Side-chain changes in a nanobody designed against desulfoferrodoxin

The target is desulfoferrodoxin, with this sequence: MEEKVIFYRCELCGNIVEMVKDGGGQLVCCGKPMVKLEPNTVDAAQEKHVPVYEKNGDVISVQVGSVEHPMLDEHHIEWIAVETPDSIQRHVLKPGEHPRADFHVDSDEFVIFEYCNLHGLWKAHSK

The starting binder is a nanobody, numbered sequentially along its chain: QVQLQESGGGLVQPGGSLRLSCAASGDIFDKLLFGWYRQAPGHQRELVAVKLSDDRSKYTESVKGRFTISRDNARKMVYLQMNSLKPEDTAVYYCNAFIAIQVVNNPDDYNYWGQGTQVTVSS

A model of the two together, with the target as the first chain:
């Protein structure tokens, strides 16, 4: 499954938006075009950022990553999202929590995203 | 429409202080966010400070702890307090105003600039 969701970020204020429907125009924040987030492009530890999962029935249990990512105030995973052909779900995380979330997923096809406040957007595809 | 007018630049000794002011005109001041940029000869214009929503401000690394951006909504003024000035702070300083998030055909349509004020730090 190829992902359809697109995230944009403001380099100045850190606002992140998801483009739910593209009607044209250009997203601008703080006087500058917002930057499209490209997953898996930041030079950082892949084992701490590429999400991993286990599927048990209709539930996937996600962790970021195969080595657990830090969850400090200044450096943490802000959210995990799962996109299927028909839906997207997002779980918000706070510093001090484990970088984990469970999702109900009725599809064998999905893409998992996570956003690190320092190291950007990362993804993994269903097998 | 928004017009921005800077003042308070000048010549100052190293270690000195200046306070830059930016008077904003127009009826949408409350919808604007503000920043200060600077441009030295032969360099690109660079961000110095931005006043984000709420009480959050960001600064370029070279001015952290020395410069403070603030705004006065009642007077429609924006300020840059510059302390411990260094020769490398010499530049033309520009007030910048923008709206946080918009969908536009041209990103320049909602990005306003003043004419600049010169700051010179010399021995």
């Amino acid at each position: 499954m190829e992902e359809k969701v697109i995230f944009y970020r403001c380099e100045l204020c850190g606002n992140i938006v998801e483009m739910v429907k593209d009607g044209g125009g250009q997203l601008v924040c703080c006087g500058k075009p917002m930057v499209k987030l490209e997953p898996n492009t930041v030079d950082a530890a892949q084992e701490k950022h590429v999400p991993v999962y286990e599927k048990n029935g209709d539930v996937i249990s996600v962790q970021v990553g195969s080595v657990e990512h830090p969850m400090l105030d200044e450096h943490h995973i802000e959210w995990i999202a799962v996109e299927t052909p028909d839906s997207i779900q997002r779980h918000v995380l706070k510093p001090g929590e484990h970088p984990r979330a469970d999702f109900h997923v009725d599809s064998d096809e999905f893409v998992i995203f996570e956003y690190c406040n320092l190291h950007g957007l990362w993804k993994a595809h269903s097998k | 429409q928004v017009q921005l007018q800077e003042s308070g630049g000048g010549l100052v000794q190293p270690g000195g202080s200046l306070r830059l002011s930016c008077a904003a005109s127009g009826d949408i001041f409350d919808k604007l966010l503000f920043g200060w940029y600077r441009q030295a000869p032969g360099h690109q214009r660079e961000l110095v400070a931005v006043k984000l929503s709420d009480d959050r401000s960001k600064y370029t690394e070279s001015v952290k702890g020395r410069f403070t951006i603030s705004r006065d909504n009642a007077r429609k003024m924006v300020y840059l307090q510059m302390n411990s000035l260094k020769p490398e702070d010499t530049a033309v300083y520009y007030c910048n105003a923008f709206i946080a998030i918009q969908v536009v055909n041209n990103p320049d349509d909602y990005n306003y600039w003043g004419q600049g004020t010169q700051v010179t730090v010399s021995s």

Everything said here about structure and binding comes from computer predictions, and none of it has been measured.

Is the predicted effect of P107M on affinity positive, negative or null? P107 lies in the binder's CDR3 loop, and its contacts are unknown because the starting design, our baseline, cannot be placed reliably on the target. The effect is essentially null. Trading a rigid proline for a flexible methionine leaves the placement uncertain, and the baseline is unchanged.

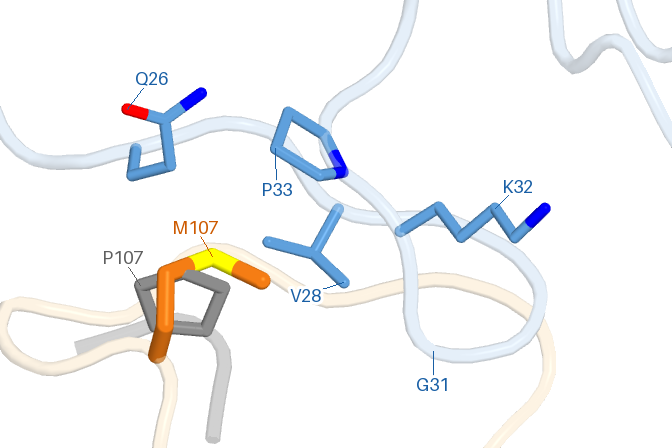
P107M is shown with the old side chain in gray, the new one in orange, and target residues Q26, V28, G31, K32 and P33 in blue. The close-ups each come from a single predicted structure, whose polar contacts are dashed; the text goes by what most predictions agree on, which may be fewer bonds.

Is the mutant with Q102W and V104H, at two CDR3 positions with no known partners, a stronger binder than the baseline? No, it is predicted to be weaker. Both substitutions add aromatic rings, but without a trustworthy binding mode we cannot tell whether either is a poor fit.

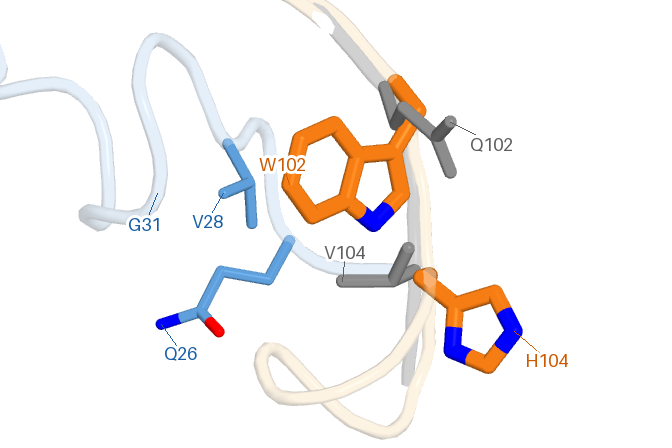
Q102W and V104H are shown with target residues Q26, V28 and G31.

Are F98K, V103H and V104Y together likely to hurt the interaction? All three replace hydrophobic CDR3 residues whose contacts are unresolved. Yes, the prediction is that they hurt it. The loop becomes more polar and still finds no definite place on the target, so the cause is unclear.

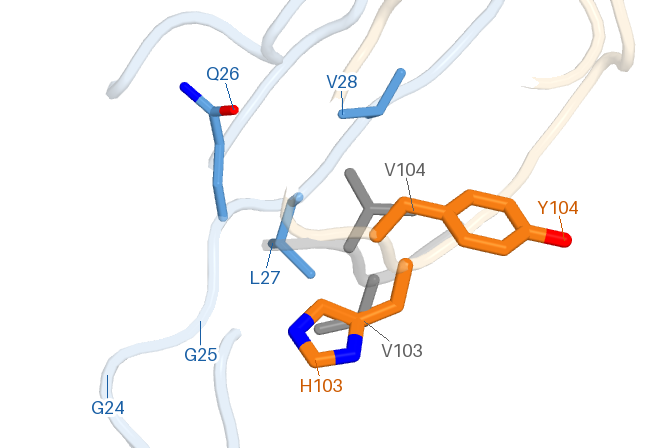
V103H and V104Y are shown with the target stretch from G24 to V28.

Could L52G and R56N in CDR2, with V104Q in CDR3, cost the binder some of its grip? What the old residues touch is again unknown. Yes, the modelled grip loosens. This mutant gives up two hydrophobic side chains and a positive charge, but its structure is too uncertain to show which loss matters.

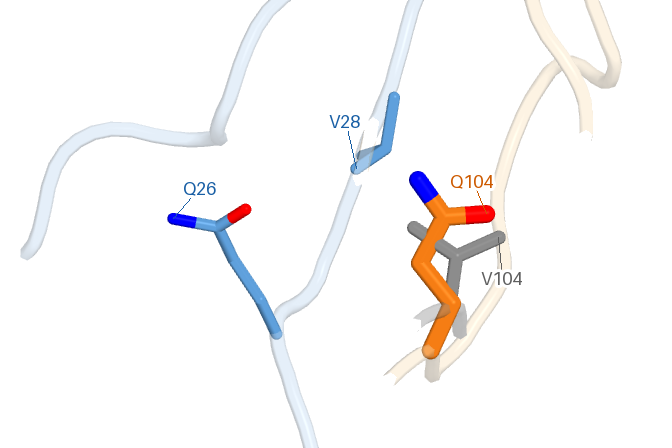
V104Q is shown with target residues Q26 and V28.

Will L52I in CDR2 and I101Y in CDR3 let the binder engage the target more strongly? Neither old residue has an established partner. No, it is expected to engage less strongly. No dependable arrangement emerges to explain why, and the starting design remains the baseline.

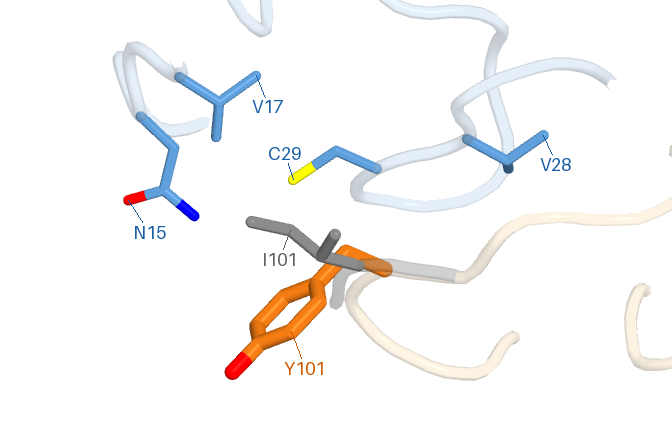
I101Y is shown with target residues N15, V17, V28 and C29.

Is the combined effect of K58V in CDR2 and Q102W and V104L in CDR3 positive, negative or null? We have no reliable contacts for these residues to go on. The computed effect on affinity is negative, and the placement stays doubtful. Q102W has now appeared in two unfavorable mutants, but both also change V104, so it cannot be blamed alone.

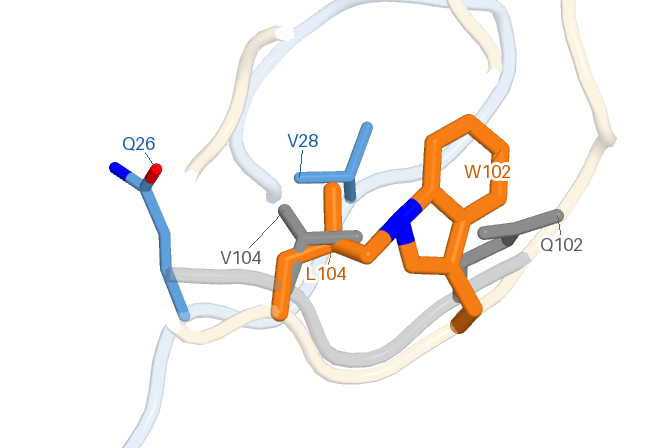
V104L and Q102W are shown with target residues Q26 and V28.

Does L52R with V104I make a stronger binder than the baseline? One puts a charge into CDR2 and the other slightly enlarges a CDR3 side chain, at positions whose contacts are undetermined. No, the predicted binding is weaker. The complex is still too ill defined to offer a reason.

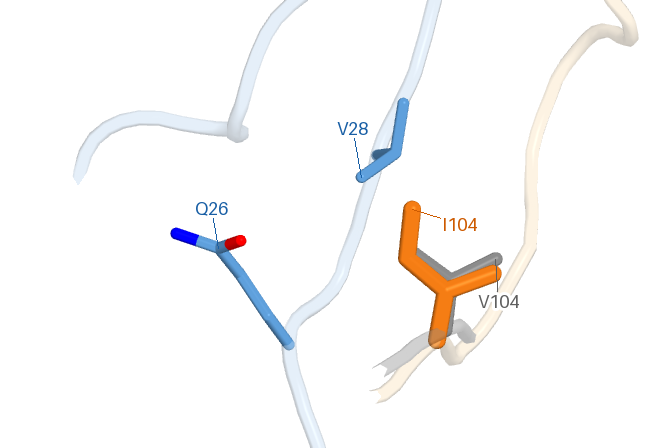
V104I is shown with target residues Q26 and V28.

Would you expect A100K to hurt the interaction? It replaces a small CDR3 alanine, with no known partner, by a long, positively charged lysine. No, it is predicted to help a great deal. The binder now takes a definite position, with K100 resting against target C13 and C30 and its backbone hydrogen-bonded to that of C30. Alanine has the same backbone groups, so the gain plausibly comes from lysine's long hydrocarbon stem, which can cover the cysteines and steady the pairing. The A100K mutant becomes the baseline.

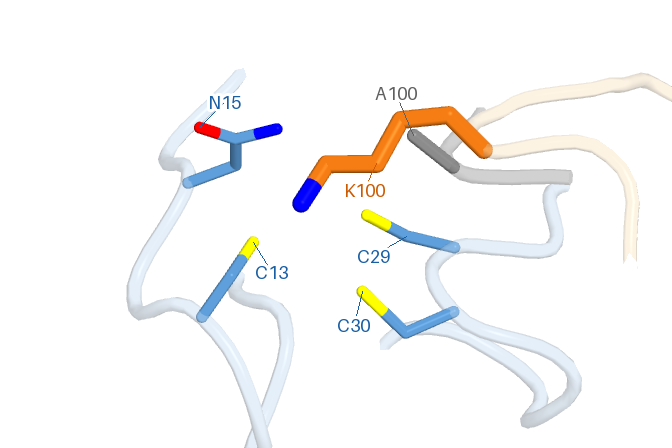
A100K is shown with target residues C13, N15, C29 and C30.

Could F98M and V104I, both in CDR3, cost this baseline some of its grip? F98 lies against target C30 and G31, and V104 makes a backbone hydrogen bond with the backbone of target Q26. Yes, the predicted grip loosens sharply, and the binder can no longer be placed reliably. A flat ring may cover the exposed backbone at a glycine better than methionine does, but V104I could also be responsible. Neither substitution is kept.

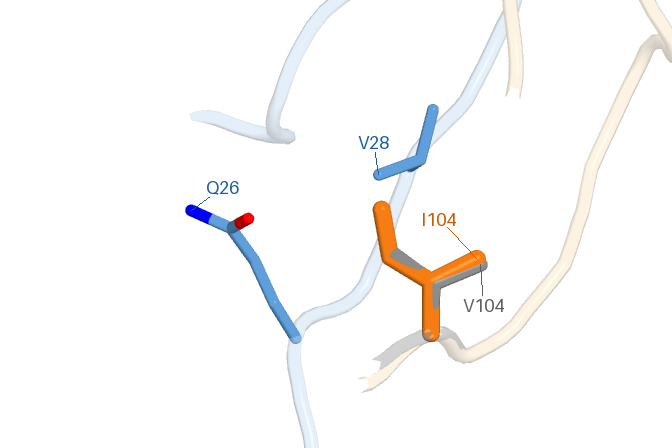
V104I is shown beside Q26 and V28 of the target.

Will Q102A and V103I in CDR3 let the binder engage more strongly? Q102 pairs its backbone with that of target V28 and also leans on that residue, while V103 touches target G25, Q26 and L27. Yes, the modelled engagement is stronger. A102 keeps the backbone bond without the packing, I103 touches target G25 and L27, and binder V104 now meets target V28. Position 102 may matter mainly for its backbone, with the larger isoleucine fitting better next door, though the two effects cannot be separated. Both substitutions enter the baseline.

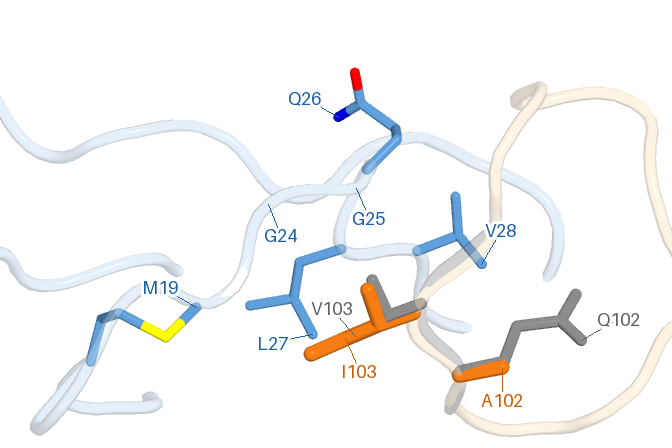
V103I and Q102A are shown with target M19 and the stretch from G24 to V28.

Is the effect of L52I, I101F and A102S positive, negative or null? In CDR2, L52 touches target C13. In CDR3, I101 sits against target L27 and C29, and A102 pairs with the backbone of target V28. The predicted effect on affinity is positive. All those contacts survive, and F101 also reaches target M34. Elsewhere, binder P107 meets target Q26, while K100 loses target C13 and V104 loses target V28. Fuller coverage of a hydrophobic patch by phenylalanine is a reasonable explanation, but the credit belongs to the three substitutions together, and all join the baseline.

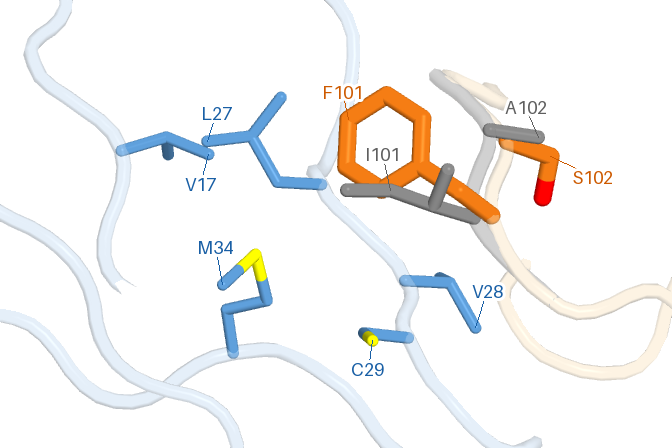
I101F and A102S are shown with target residues V17, L27, V28, C29 and M34.

Is the CDR3 mutant with K100R, N105S and N111G a stronger binder than the baseline? K100 lies against target C30 and bonds to its backbone, N105 grazes target G25, and N111 hydrogen-bonds to the backbone of target G31. No, it is computed to be weaker. R100 preserves lysine's contacts, but S105 and G111 make no lasting ones. Binder Y110 picks up target V28, and I52 leaves target C13. Losing the hydrogen bond to G31 may be the main cost, although it is not tested alone. The baseline stands.

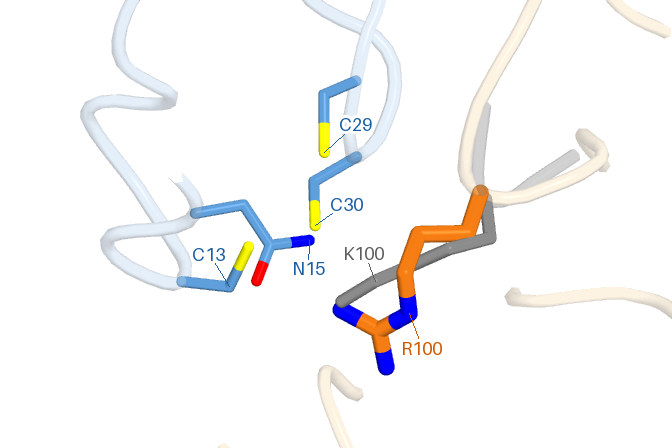
K100R is shown with target residues C13, N15, C29 and C30.

Is F101L likely to hurt the interaction, given that F101 touches target L27, C29 and M34? No, the predicted interaction stays about the same. L101 retains only C29, while binder N111 settles against target G31. The shorter reach carries no clear cost, which suggests that an aromatic ring is not essential here and cautions against crediting the earlier gain to F101 alone. The baseline keeps F101.

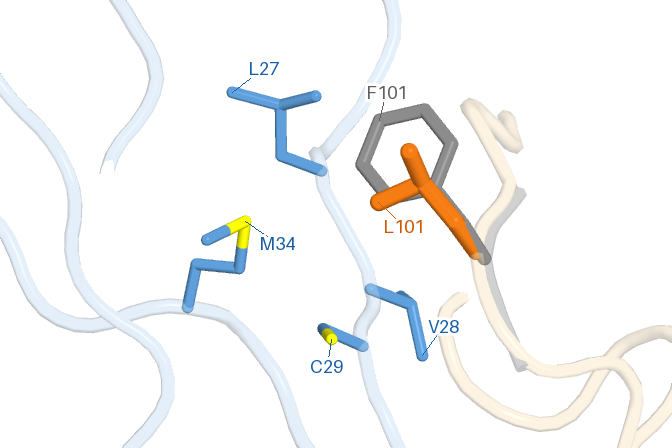
F101L is shown with target residues L27, V28, C29 and M34.

Could S57T and K100S cost the binder some of its grip? S57 in CDR2 has no consistent contact with the target, while K100 both touches target C30 and pairs with its backbone. Yes, the modelled grip loosens greatly. S100 keeps the backbone bond but loses the packing, T57 still has no regular partner, and binder N111 comes to rest on target G31. The shortened side chain at 100 is the likelier cause, in keeping with alanine's poor showing there. Both substitutions are dropped.

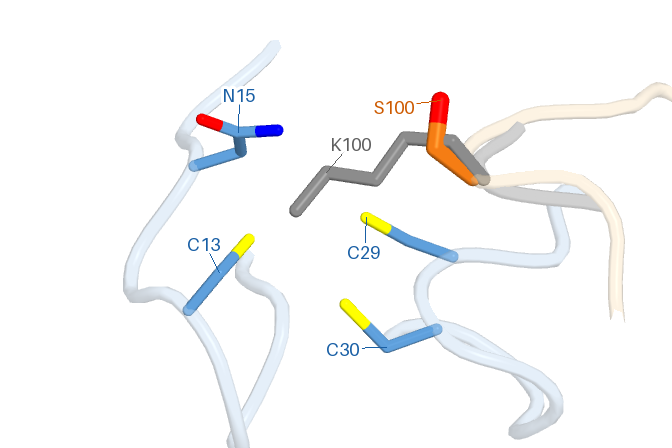
K100S is shown with target residues C13, N15, C29 and C30.

Will I103T and P107K let the binder engage more strongly? In the baseline, I103 rests on target G25 and P107 on target Q26. No, it is predicted to engage far less strongly. T103 still touches G25, but K107 only brushes Q26 and binder F101 loses target L27. New contacts from binder I52 to target C30, and from Y110 to target V28 and G31, do not compensate. A more polar residue at 103, or a charge at 107, may unsettle the loop. Methionine at 107 made little difference earlier, but that design had no defined binding mode. The baseline is retained.

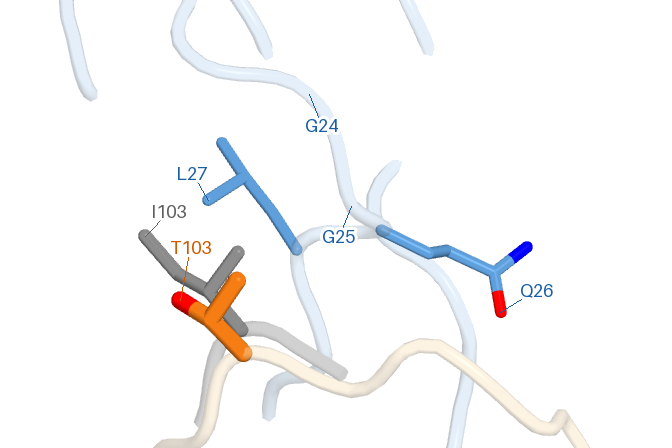
I103T is shown with target residues G24, G25, Q26 and L27.

Is the effect of F98Y, F101W and N105L in CDR3 positive, negative or null? F98 covers target C30 and G31, F101 touches target L27, C29 and M34, and N105 skims target G25. The computed effect on affinity is strongly negative. Yet Y98 and W101 keep the old contacts, W101 adds target V17, and binder I52 and K100 gain target C30 and C29 respectively. Only L105 loses touch. The contacts do not explain this result, though the larger rings might strain the fit. None of these substitutions is carried forward.

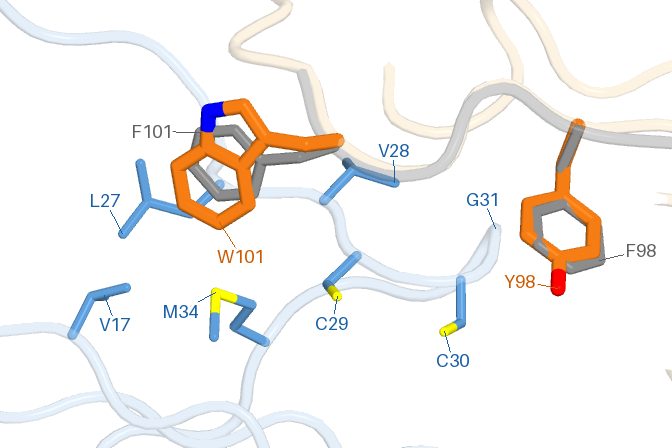
F101W and F98Y are shown with target residues including V17, L27, C29, C30, G31 and M34.

The best design overall differs from the start by L52I, A100K, I101F, Q102S and V103I. It is predicted to bind far better than the starting nanobody, with moderate confidence in the modelled interface. Its sequence is: QVQLQESGGGLVQPGGSLRLSCAASGDIFDKLLFGWYRQAPGHQRELVAVKISDDRSKYTESVKGRFTISRDNARKMVYLQMNSLKPEDTAVYYCNAFIKFSIVNNPDDYNYWGQGTQVTVSS

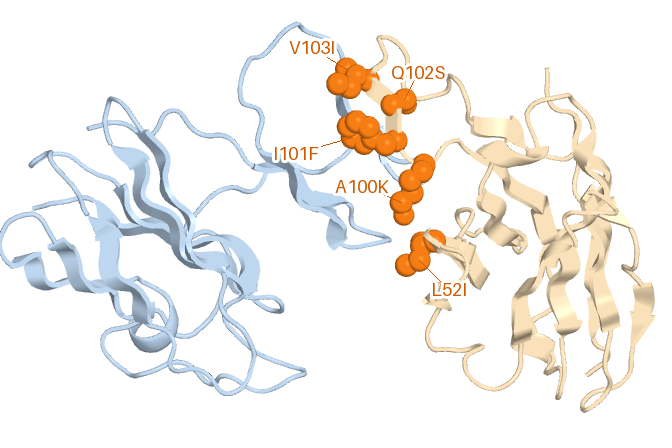
The whole final complex is shown with the target in pale blue, the binder in pale orange, and the side chains that differ from the start as orange spheres.

Against this target, the predictions favor a CDR3 that runs alongside target residues Q26 to C30 like an added strand. Binder K100, S102 and V104 form backbone hydrogen bonds with target C30, V28 and Q26 respectively. The clearest preference is for a long side chain at binder position 100, where lysine alone brings a large predicted gain. Position 101 suits a hydrophobic residue, with phenylalanine and leucine about equal, while 102 can be as small as alanine or serine and 103 appears to suit a branched nonpolar residue such as isoleucine.

Around this core, the favored design keeps F98 against target C30 and G31, P107 against target Q26, and N111 hydrogen-bonded to the backbone of target G31. From CDR2, I52 touches target C13, and K58 lies on target L12 while bonding to the backbone of target E11.

The predictions argue against a short side chain at binder position 100. With less certainty, because these changes only come in combination, they also disfavor replacing F98, V104 or N111, putting a polar residue at 103 or lysine at 107, and enlarging 101 to tryptophan. They favor backbone pairing supported by well-fitted side chains, and extra contacts alone do not ensure better predicted binding.